# Refining a minibinder against a fumarylacetoacetate hydrolase

The target was a fumarylacetoacetate (FAA) hydrolase from Hyphomicrobiales, possibly one domain of the full protein. Its binding site combined loops, short stretches of strand and a helical surface. The binder was an 86-residue miniprotein.

Target sequence: MQENDLDKLGEKLAANRKAGMFSDLGLAELQSKAEAGAVQAAALEAYVDGFIGYALIATSEVCRHTLGLHEPIYTVMPNSAHFADECLIRLPQGIIGAQCELTFTMGRPFPGFGESIDRASAAEAIVACRPTIGLLGRRAKPGPRIDLASIADFGLHVATICGPIAERPDVQSLDLRVMTARIDDKIVLRASAAAILGHPLEAVVWLARKLSLQGAQINAGDIVATGSCAPILQVLPGQRLTVEFEKIGAASCRFE

Starting binder: MSYKLKFTATANSGSKLKVEVTQNENGWIVAKVEEDGITQTLLVKEGNINDYTPDEVIQIVKDYLLDLFKKELTVDSESEVELVED

This is the structural model for those sequences.
């Protein structure tokens, strides 16, 4: 596709996101990850006036399988897509479901100058950890290349709902935390935080390495939503979802 | 118009499952799985249930549970198919 066509496709995705709409925008014409990334960038430019961080998707085997992806993907998170705990969210057309995840806040740029990108350095770079609900959805009908369609379509990101900052979490043992999800106060899932790339801090490592290939880094104050440790949960109008990580805390939201 | 598929199965652990498979409004085939008093609603495949026969849908659910939950299912009885109107 020509560069002007990619920009127009991004604008159409942004318009659908603003309207809560889903339609066929011709994502089947995408031919490469470079094109898909250019569409996402154009869509983000057309959609928002500021960013708060990043959202990762398919960081667990169950989510990769379900979404038809062979590796994680990421997107830049718009400020307007970040919501307070206990919020009420209107579900848009094309909603897929909810992620049960952890979110980190970066205390400094990562990587630092000359710093190795690994779990230990990522642990030193974060200043907060929060239980998180992530909403995934499509603004456009995907083509046969599900990976390209998902990258282009805001990385499937709809919303991120962060719970309270955890009180003095043991970030080294996050892989040992059990997540419990409840819909209308009934347990529907339990999962291990280890499902997030073996350890949730590996999501920060993975993202930093991806950005470094583009000559970029994670900035101080950015949040990193790590992707779901559990199957993506169907959510419906009228339901309340609570996601709780042992010794970390809980996040909740209601849907309409 | 779509269809609803119901079947029961036994996992390799010996536990009994009741499964109901439907099409949701957002382009996903969804399996509602009841096991040991817990009900899970799983997004098992993006697509349209009408593109699959009931036997193919059973296999989709079996593959999903085997691959992701390590549950090997043996279907206990004939499945039930019910047309779902708008």
């Amino acid at each position: 596709m020509q560069e002007n066509d990619l920009d127009k496709l991004g604008e159409k995705l942004a318009a659908n996101r603003k309207a809560g709409m889903f339609s066929d925008l011709g994502l089947a014409e995408l031919q490469s990850k470079a094109e898909a990334g250019a569409v996402q960038a154009a869509a983000l430019e057309a959609y928002v006036d500021g960013f708060i961080g990043y959202a990762l998707i398919a960081t667990s085997e169950v989510c990769r399988h379900t979404l038809g992806l062979h590796e994680p993907i990421y997107t830049v998170m718009p400020n307007s897509a970040h919501f307070a705990d206990e919020c009420l969210i209107r579900l848009p057309q094309g909603i897929i479901g909810a992620q049960c995840e952890l979110t980190f806040t970066m205390g400094r740029p990562f990587p630092g100058f000359g710093e190795s990108i690994d779990r230990a350095s990522a642990a030193e770079a974060i200043v907060a950890c929060r239980p998180t609900i992530g909403l995934l959805g499509r603004r456009a009908k995907p083509g046969p290349r599900i990976d390209l369609a998902s990258i282009a379509d805001f990385g499937l990101h709809v919303a991120t709902i962060c719970g309270p900052i955890a009180e003095r979490p043991d970030v080294q043992s996050l892989d040992l935390r059990v997540m419990t999800a409840r819909i209308d106060d009934k347990i529907v899932l339990r999962a291990s935080a280890a499902a997030i790339l073996g350890h949730p801090l590996e999501a920060v490592v993975w993202l930093a390495r991806k950005l470094s290939l583009q000559g970029a880094q994670i900035n101080a104050g950015d949040i990193v939503a790590t992707g779901s440790c559990a199957p993506i949960l169907q959510v419906l109008p009228g339901q309340r979802l609570t996601v709780e990580f042992e010794k970390i805390g809980a996040a909740s939201c209601r849907f309409e | 118009m779509s269809y609803k598929l119901k079947f029961t199965a036994t996992a390799n652990s010996g536990s009994k499952l009741k499964v109901e498979v439907t099409q949701n409004e957002n382009g996903w085939i969804v399996a509602k799985v009841e096991e040991d008093g817990i009900t899970q609603t799983l997004l098992v495949k993006e697509g349209n249930i009408n593109d699959y026969t009931p036997d193919e849908v059973i296999q989709i659910v079996k593959d999903y549970l085997l691959d992701l939950f390590k549950k090997e299912l043996t279907v206990d009885s004939e499945s039930e198919v019910e047309l779902v109107e708008d």

At the start, the binder's fourth strand lay against target Pro231, Ile232 and Gln234, and its Glu46 formed a salt bridge with target Arg138. Binder Asn26 and Trp28 met the target's Gly94–Ile96 stretch, while binder Leu68 rested on target Val62 and His65.

All structures and binding changes here were computed by a prediction model, not measured. Each step altered the best design so far, called the reference, and was judged against it.

## 1. Trp28→Phe

Against the reference, Trp28→Phe lost heavily on predicted binding. On the binder's third strand, tryptophan had covered target Thr66, Leu67 and Ile96, whereas phenylalanine no longer reached Leu67. Hydrogen bonds gained elsewhere did not compensate, suggesting that this largely nonpolar patch suited the broader ring. Trp28 stayed.

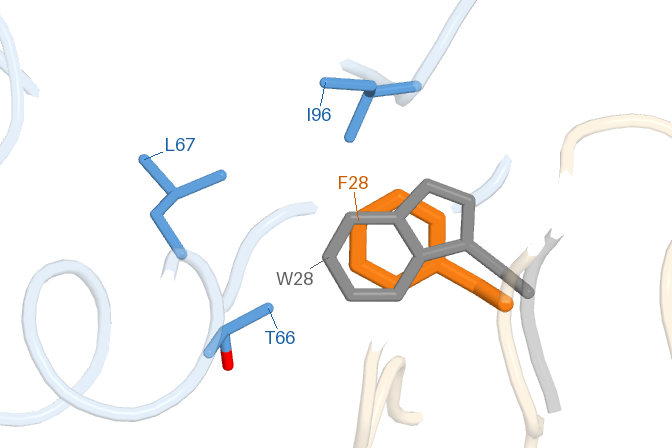
Trp28→Phe beside target Thr66, Leu67 and Ile96, with the old side chain gray, the new one orange and target residues blue. The close-ups each come from a single predicted structure, whose polar contacts are dashed; only those that persist from model to model count as bonds in the text.

## 2. Leu68→Asn/Phe69→Val

For Leu68→Asn/Phe69→Val, computed binding went down. In the binder's first helix, Asn68 still met target Val62 and His65 and added a hydrogen bond to the histidine, but Val69 lost phenylalanine's contact with target Pro231. Reduced hydrophobic burial may have outweighed the new bond. Neither change was kept.

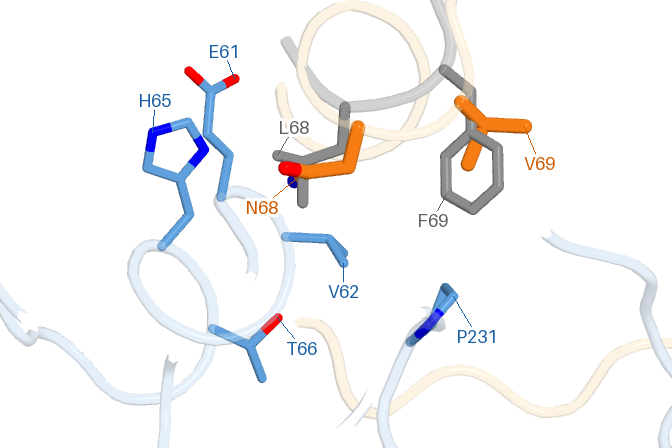
Leu68→Asn/Phe69→Val with target Val62, His65 and Pro231.

## 3. Asn24→Ile/Ile38→Tyr

The Asn24→Ile/Ile38→Tyr substitutions sharply reduced predicted affinity. Binder Asn24, on the second strand, had hydrogen-bonded to target Gln234, and binder Ile38, on the fourth, had grazed target Ile187. The variant could not be placed reliably, so contacts could not explain the loss. It was discarded.

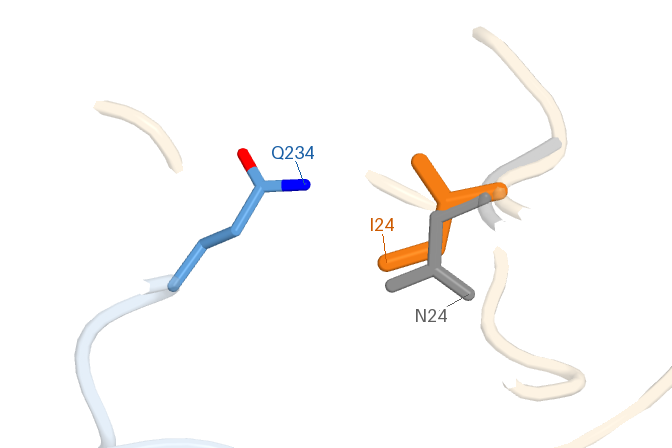
Asn24→Ile with target Gln234.

## 4. Asn26→Val/Leu68→His

With Asn26→Val/Leu68→His, the modelled complex seemed far more loosely bound. From a binder loop, Asn26 had hydrogen-bonded to the backbone of target Gly94, which a valine side chain cannot do. Histidine also put a polar ring where leucine had met target Val62 and His65. Either could have mattered, but the new arrangement was uncertain. The reference stood.

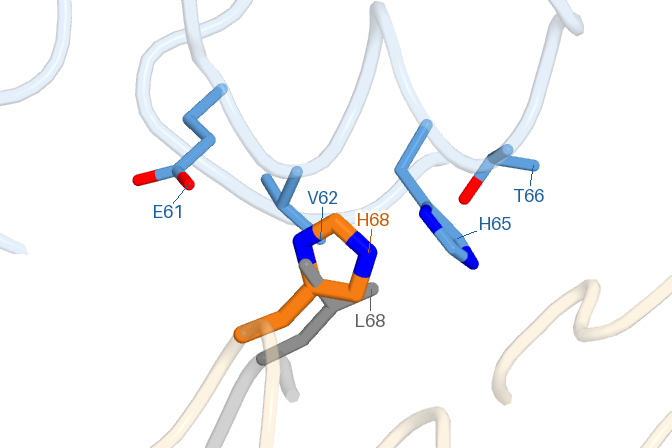
Leu68→His with target Glu61, Val62, His65 and Thr66.

## 5. Thr41→Ala

The model suggested that Thr41→Ala left affinity higher than before. Threonine had rested against target Gln234, while alanine only brushed it and target Ile232. Nearby on the fourth strand, binder Ile38 gained packing against target Val188, and binder Gln40 bonded to that valine's backbone. The smaller side chain may have let the strand settle more favorably. This variant became the reference.

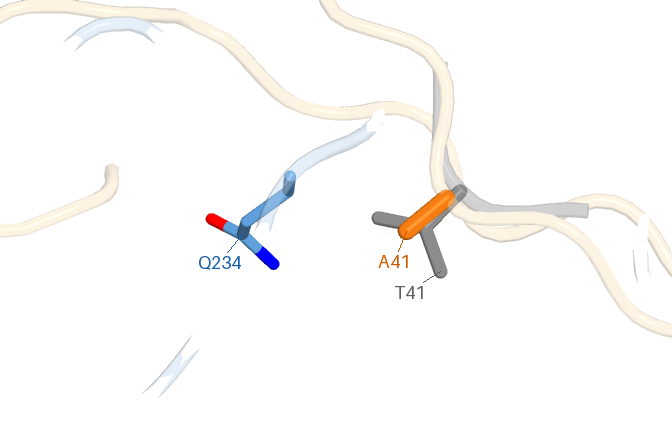
Thr41→Ala with target Gln234.

## 6. Asn26→Leu/Ile38→Met

After Asn26→Leu/Ile38→Met, the complex was predicted to form much less readily. Leucine lacked the amide that had bonded to target Gly94, and flexible methionine replaced a branched side chain lying against target Ile187 and Val188. No dependable binding geometry emerged. Together with step 4, this hinted that binder Asn26 mattered, although it was never changed alone. The pair was dropped.

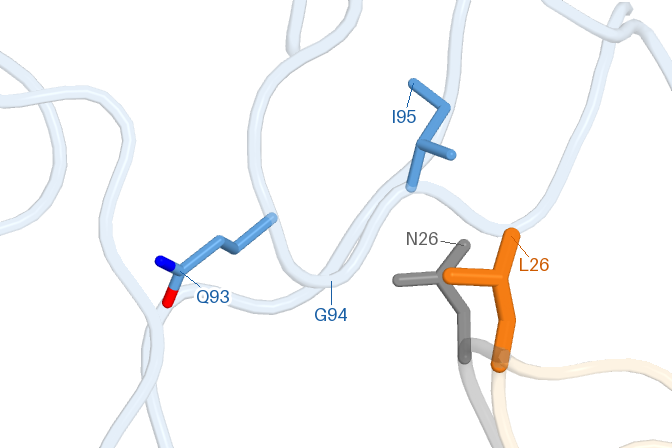
Asn26→Leu with target Gln93, Gly94 and Ile95.

## 7. Gln40→Val/Leu43→Thr

Compared with the reference, Gln40→Val/Leu43→Thr won on predicted binding. Binder Val40 traded a hydrogen bond to target Val188 for nonpolar contact with it. Binder Leu43 had leaned on target Ile96 and Ile232; threonine kept the Ile232 contact, bonded to the Ile96 backbone and paired backbone to backbone with Ile232.

Binder Ala41 likewise paired with target Gln234, although binder Asn24 lost its bond there. Binder Asn26 gained a bond to target Ile95, and binder Tyr64 reached target Val62. Valine and threonine both favor extended strands, which may have encouraged the backbone pairing. Both were carried forward.

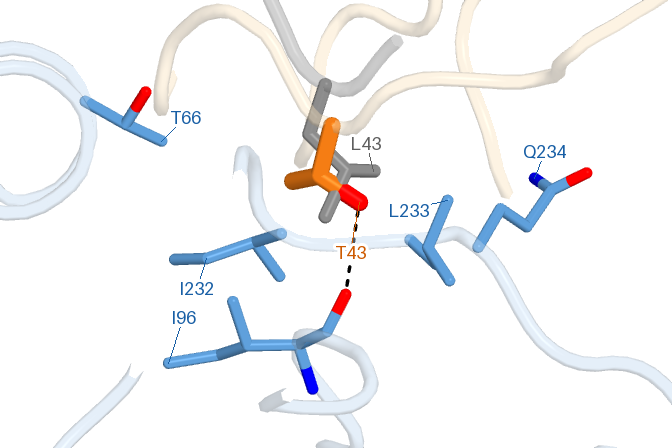
Leu43→Thr with target Thr66, Ile96, Ile232 and Gln234.

## 8. Trp28→Arg/Thr43→Phe

For Trp28→Arg/Thr43→Phe, expected binding fell steeply. A charged side chain replaced the ring covering target Thr66, Leu67 and Ile96, while a bulky ring replaced the threonine bonded to the Ile96 backbone. Both were plausible mismatches, but the binder's placement was too uncertain to confirm either. The reference was unchanged.

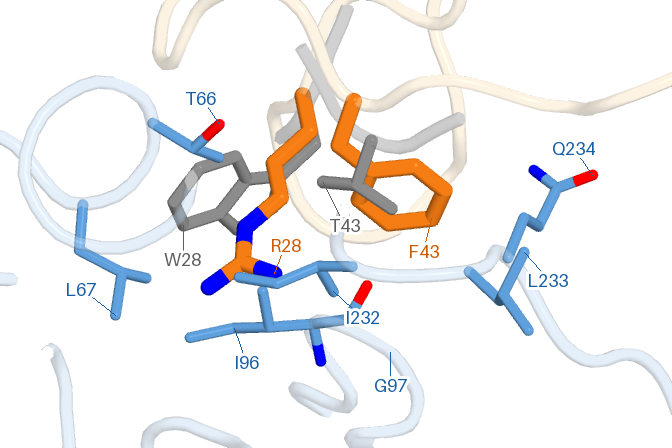
Trp28→Arg/Thr43→Phe laid onto the earlier design's pose, with target Thr66, Leu67, Ile96 and Ile232.

## 9. Val44→His/Glu46→Gln

The Val44→His/Glu46→Gln substitutions greatly reduced computed affinity. Binder Val44 had lightly touched target Thr66, and binder Glu46 had paired with target Arg138. Neither replacement held a consistent contact, and the binder shifted on the target. Losing the negative charge was a plausible cause, though histidine may have contributed. Both changes were set aside.

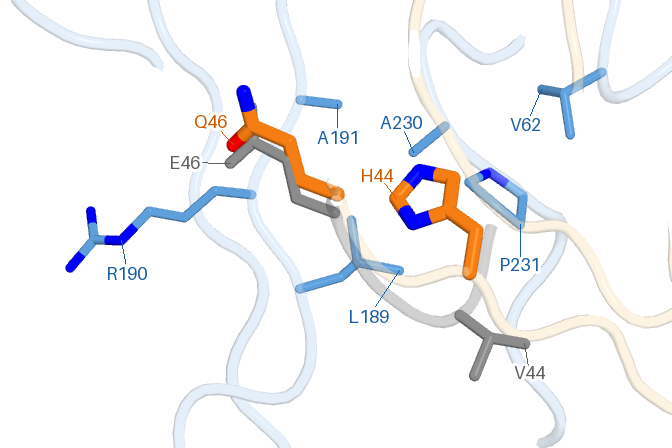
Val44→His/Glu46→Gln with the old binder laid onto the new pose, showing target Val62, Leu189, Arg190 and Pro231.

## 10. Thr43→Lys/Glu46→Trp

With Thr43→Lys/Glu46→Trp, the predicted complex looked much more loosely bound. The fourth strand gave up both the small hydroxyl side chain beside target Ile96 and the carboxylate facing target Arg138. Added bulk and lost charge pairing could each have hurt, but there was no trustworthy structure to check. The variant was rejected.

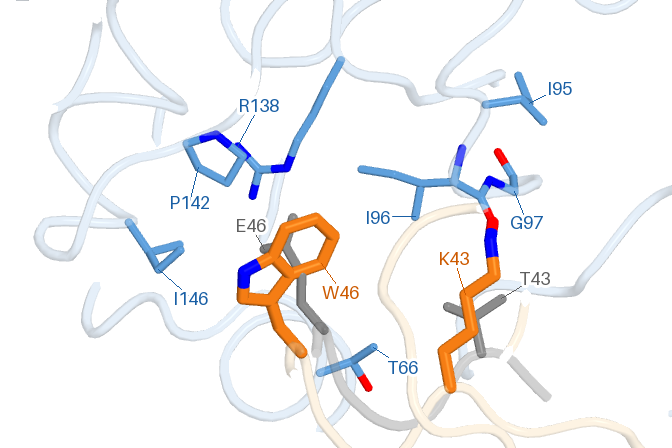
Thr43→Lys/Glu46→Trp with target Thr66, Ile96 and Arg138.

## 11. Leu42→Met/Val44→Leu

The model indicated that Leu42→Met/Val44→Leu raised affinity. Like their predecessors, binder Met42 lay against target Pro231 and binder Leu44 only skimmed target Thr66, so their own contacts did not explain the gain. Between them, however, binder Thr43 gained packing against target Thr66 and a hydrogen bond to it from its own backbone, suggesting a subtle adjustment of the strand. The pair joined the reference.

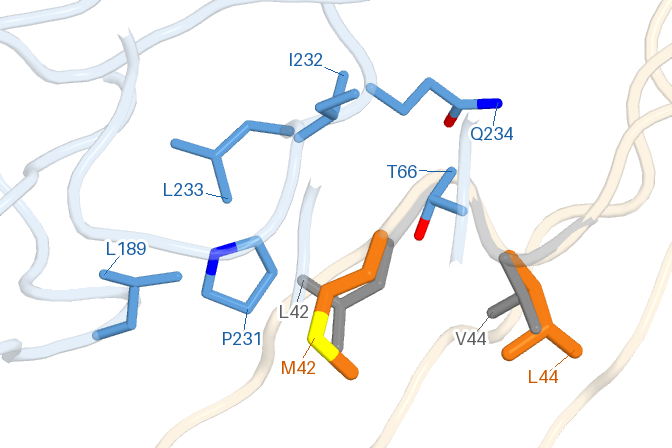
Leu42→Met/Val44→Leu with target Thr66, Leu189 and Pro231.

## 12. Leu44→Phe/Glu46→Asp

After Leu44→Phe/Glu46→Asp, the complex was expected to form about as readily. Binder Phe44 remained marginal to target Thr66, and the shorter Asp46 preserved the salt bridge to target Arg138, though not the packing. Binder Thr43 exchanged its contacts with target Thr66 for packing against target Ile96. Charge therefore seemed more important than length at position 46. The reference was retained.

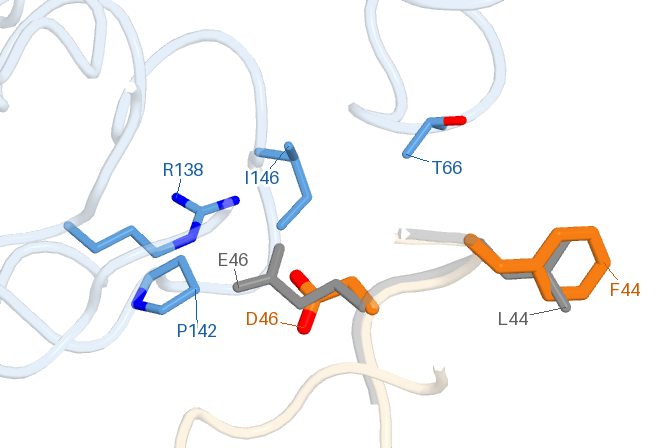
Leu44→Phe/Glu46→Asp with target Thr66 and Arg138.

## 13. Thr39→Trp/Glu46→Thr

Against the reference, Thr39→Trp/Glu46→Thr lost by a wide margin on modelled binding. Binder Thr39 had grazed target Val188, and tryptophan found no lasting partner. Binder Thr46 lost the salt bridge to target Arg138 and merely brushed target Thr66, while the binder helix rearranged its contacts. This again pointed to the acid at position 46, without isolating it. Neither change was adopted.

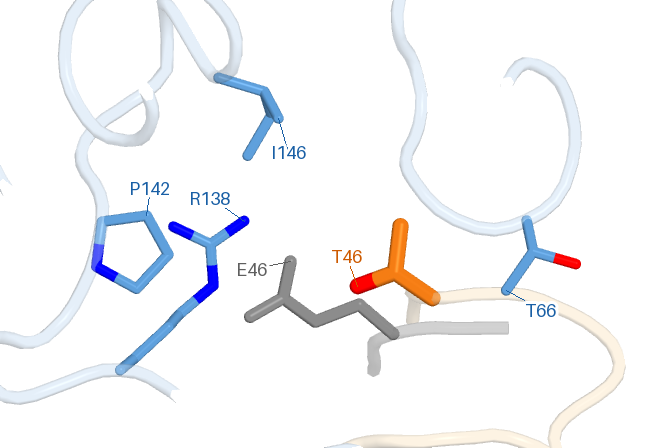
Glu46→Thr with target Thr66, Arg138, Pro142 and Ile146.

## 14. Asn24→Lys/Leu68→Tyr

For Asn24→Lys/Leu68→Tyr, predicted binding went down. Binder position 24 made only glancing contacts before and after, and Tyr68 met target Glu61, Val62 and His65 as leucine had. The cost may have been indirect: binder Asn26 lost its bond to target Gly94, and target Thr66 lost packing from binder Trp28 and its bond with binder Thr43. The reference held.

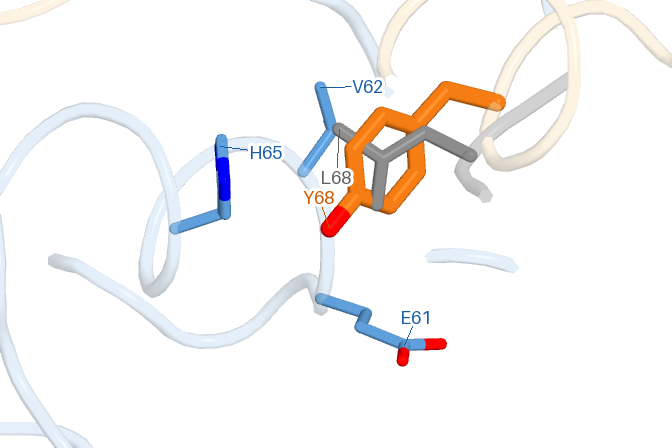
Leu68→Tyr with target Glu61, Val62 and His65.

## The resulting design

The best design came from step 11 and carried Gln40→Val/Thr41→Ala/Leu42→Met/Leu43→Thr/Val44→Leu. Its predicted binding was far better than that of the starting binder, and its interface was modelled with confidence.

Final binder: MSYKLKFTATANSGSKLKVEVTQNENGWIVAKVEEDGITVAMTLKEGNINDYTPDEVIQIVKDYLLDLFKKELTVDSESEVELVED

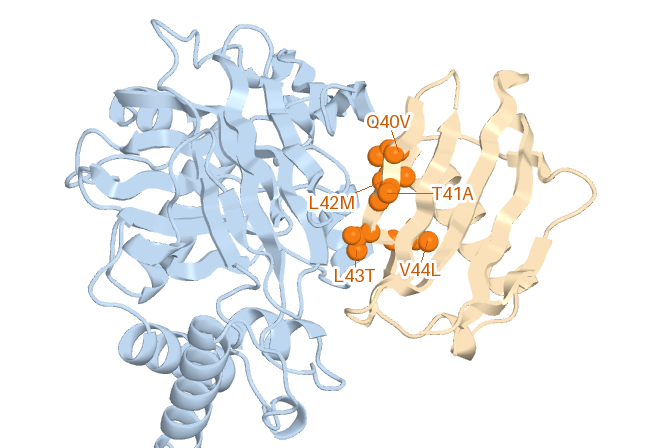
The whole final complex, with the target pale blue, the binder pale orange and side chains that differ from the start as orange spheres.

## What this target wants from a binder

The predictions favored a binder strand pairing its backbone with target Ile232 and Gln234, with small alanine at position 41 and threonine at 43 reaching the target Ile96 backbone. Nonpolar binder residues at 38 and 40 covered target Val188, and another at 42 covered target Pro231. Among the retained changes, only Thr41→Ala was tested alone.

Around that strand, they favored an acid at binder position 46 facing target Arg138, tryptophan at 28 spanning target Thr66, Leu67 and Ile96, and asparagine at 26 bonding to the backbone of target Gly94 and Ile95. Hydrophobic binder Leu68 and Phe69 suited the surface around target Val62.

The predictions argued against a smaller ring at binder position 28. On the less direct evidence of paired changes, they also disfavored losing the charge at 46, placing nonpolar residues at 26, putting phenylalanine or lysine at 43, and introducing polar groups at 68.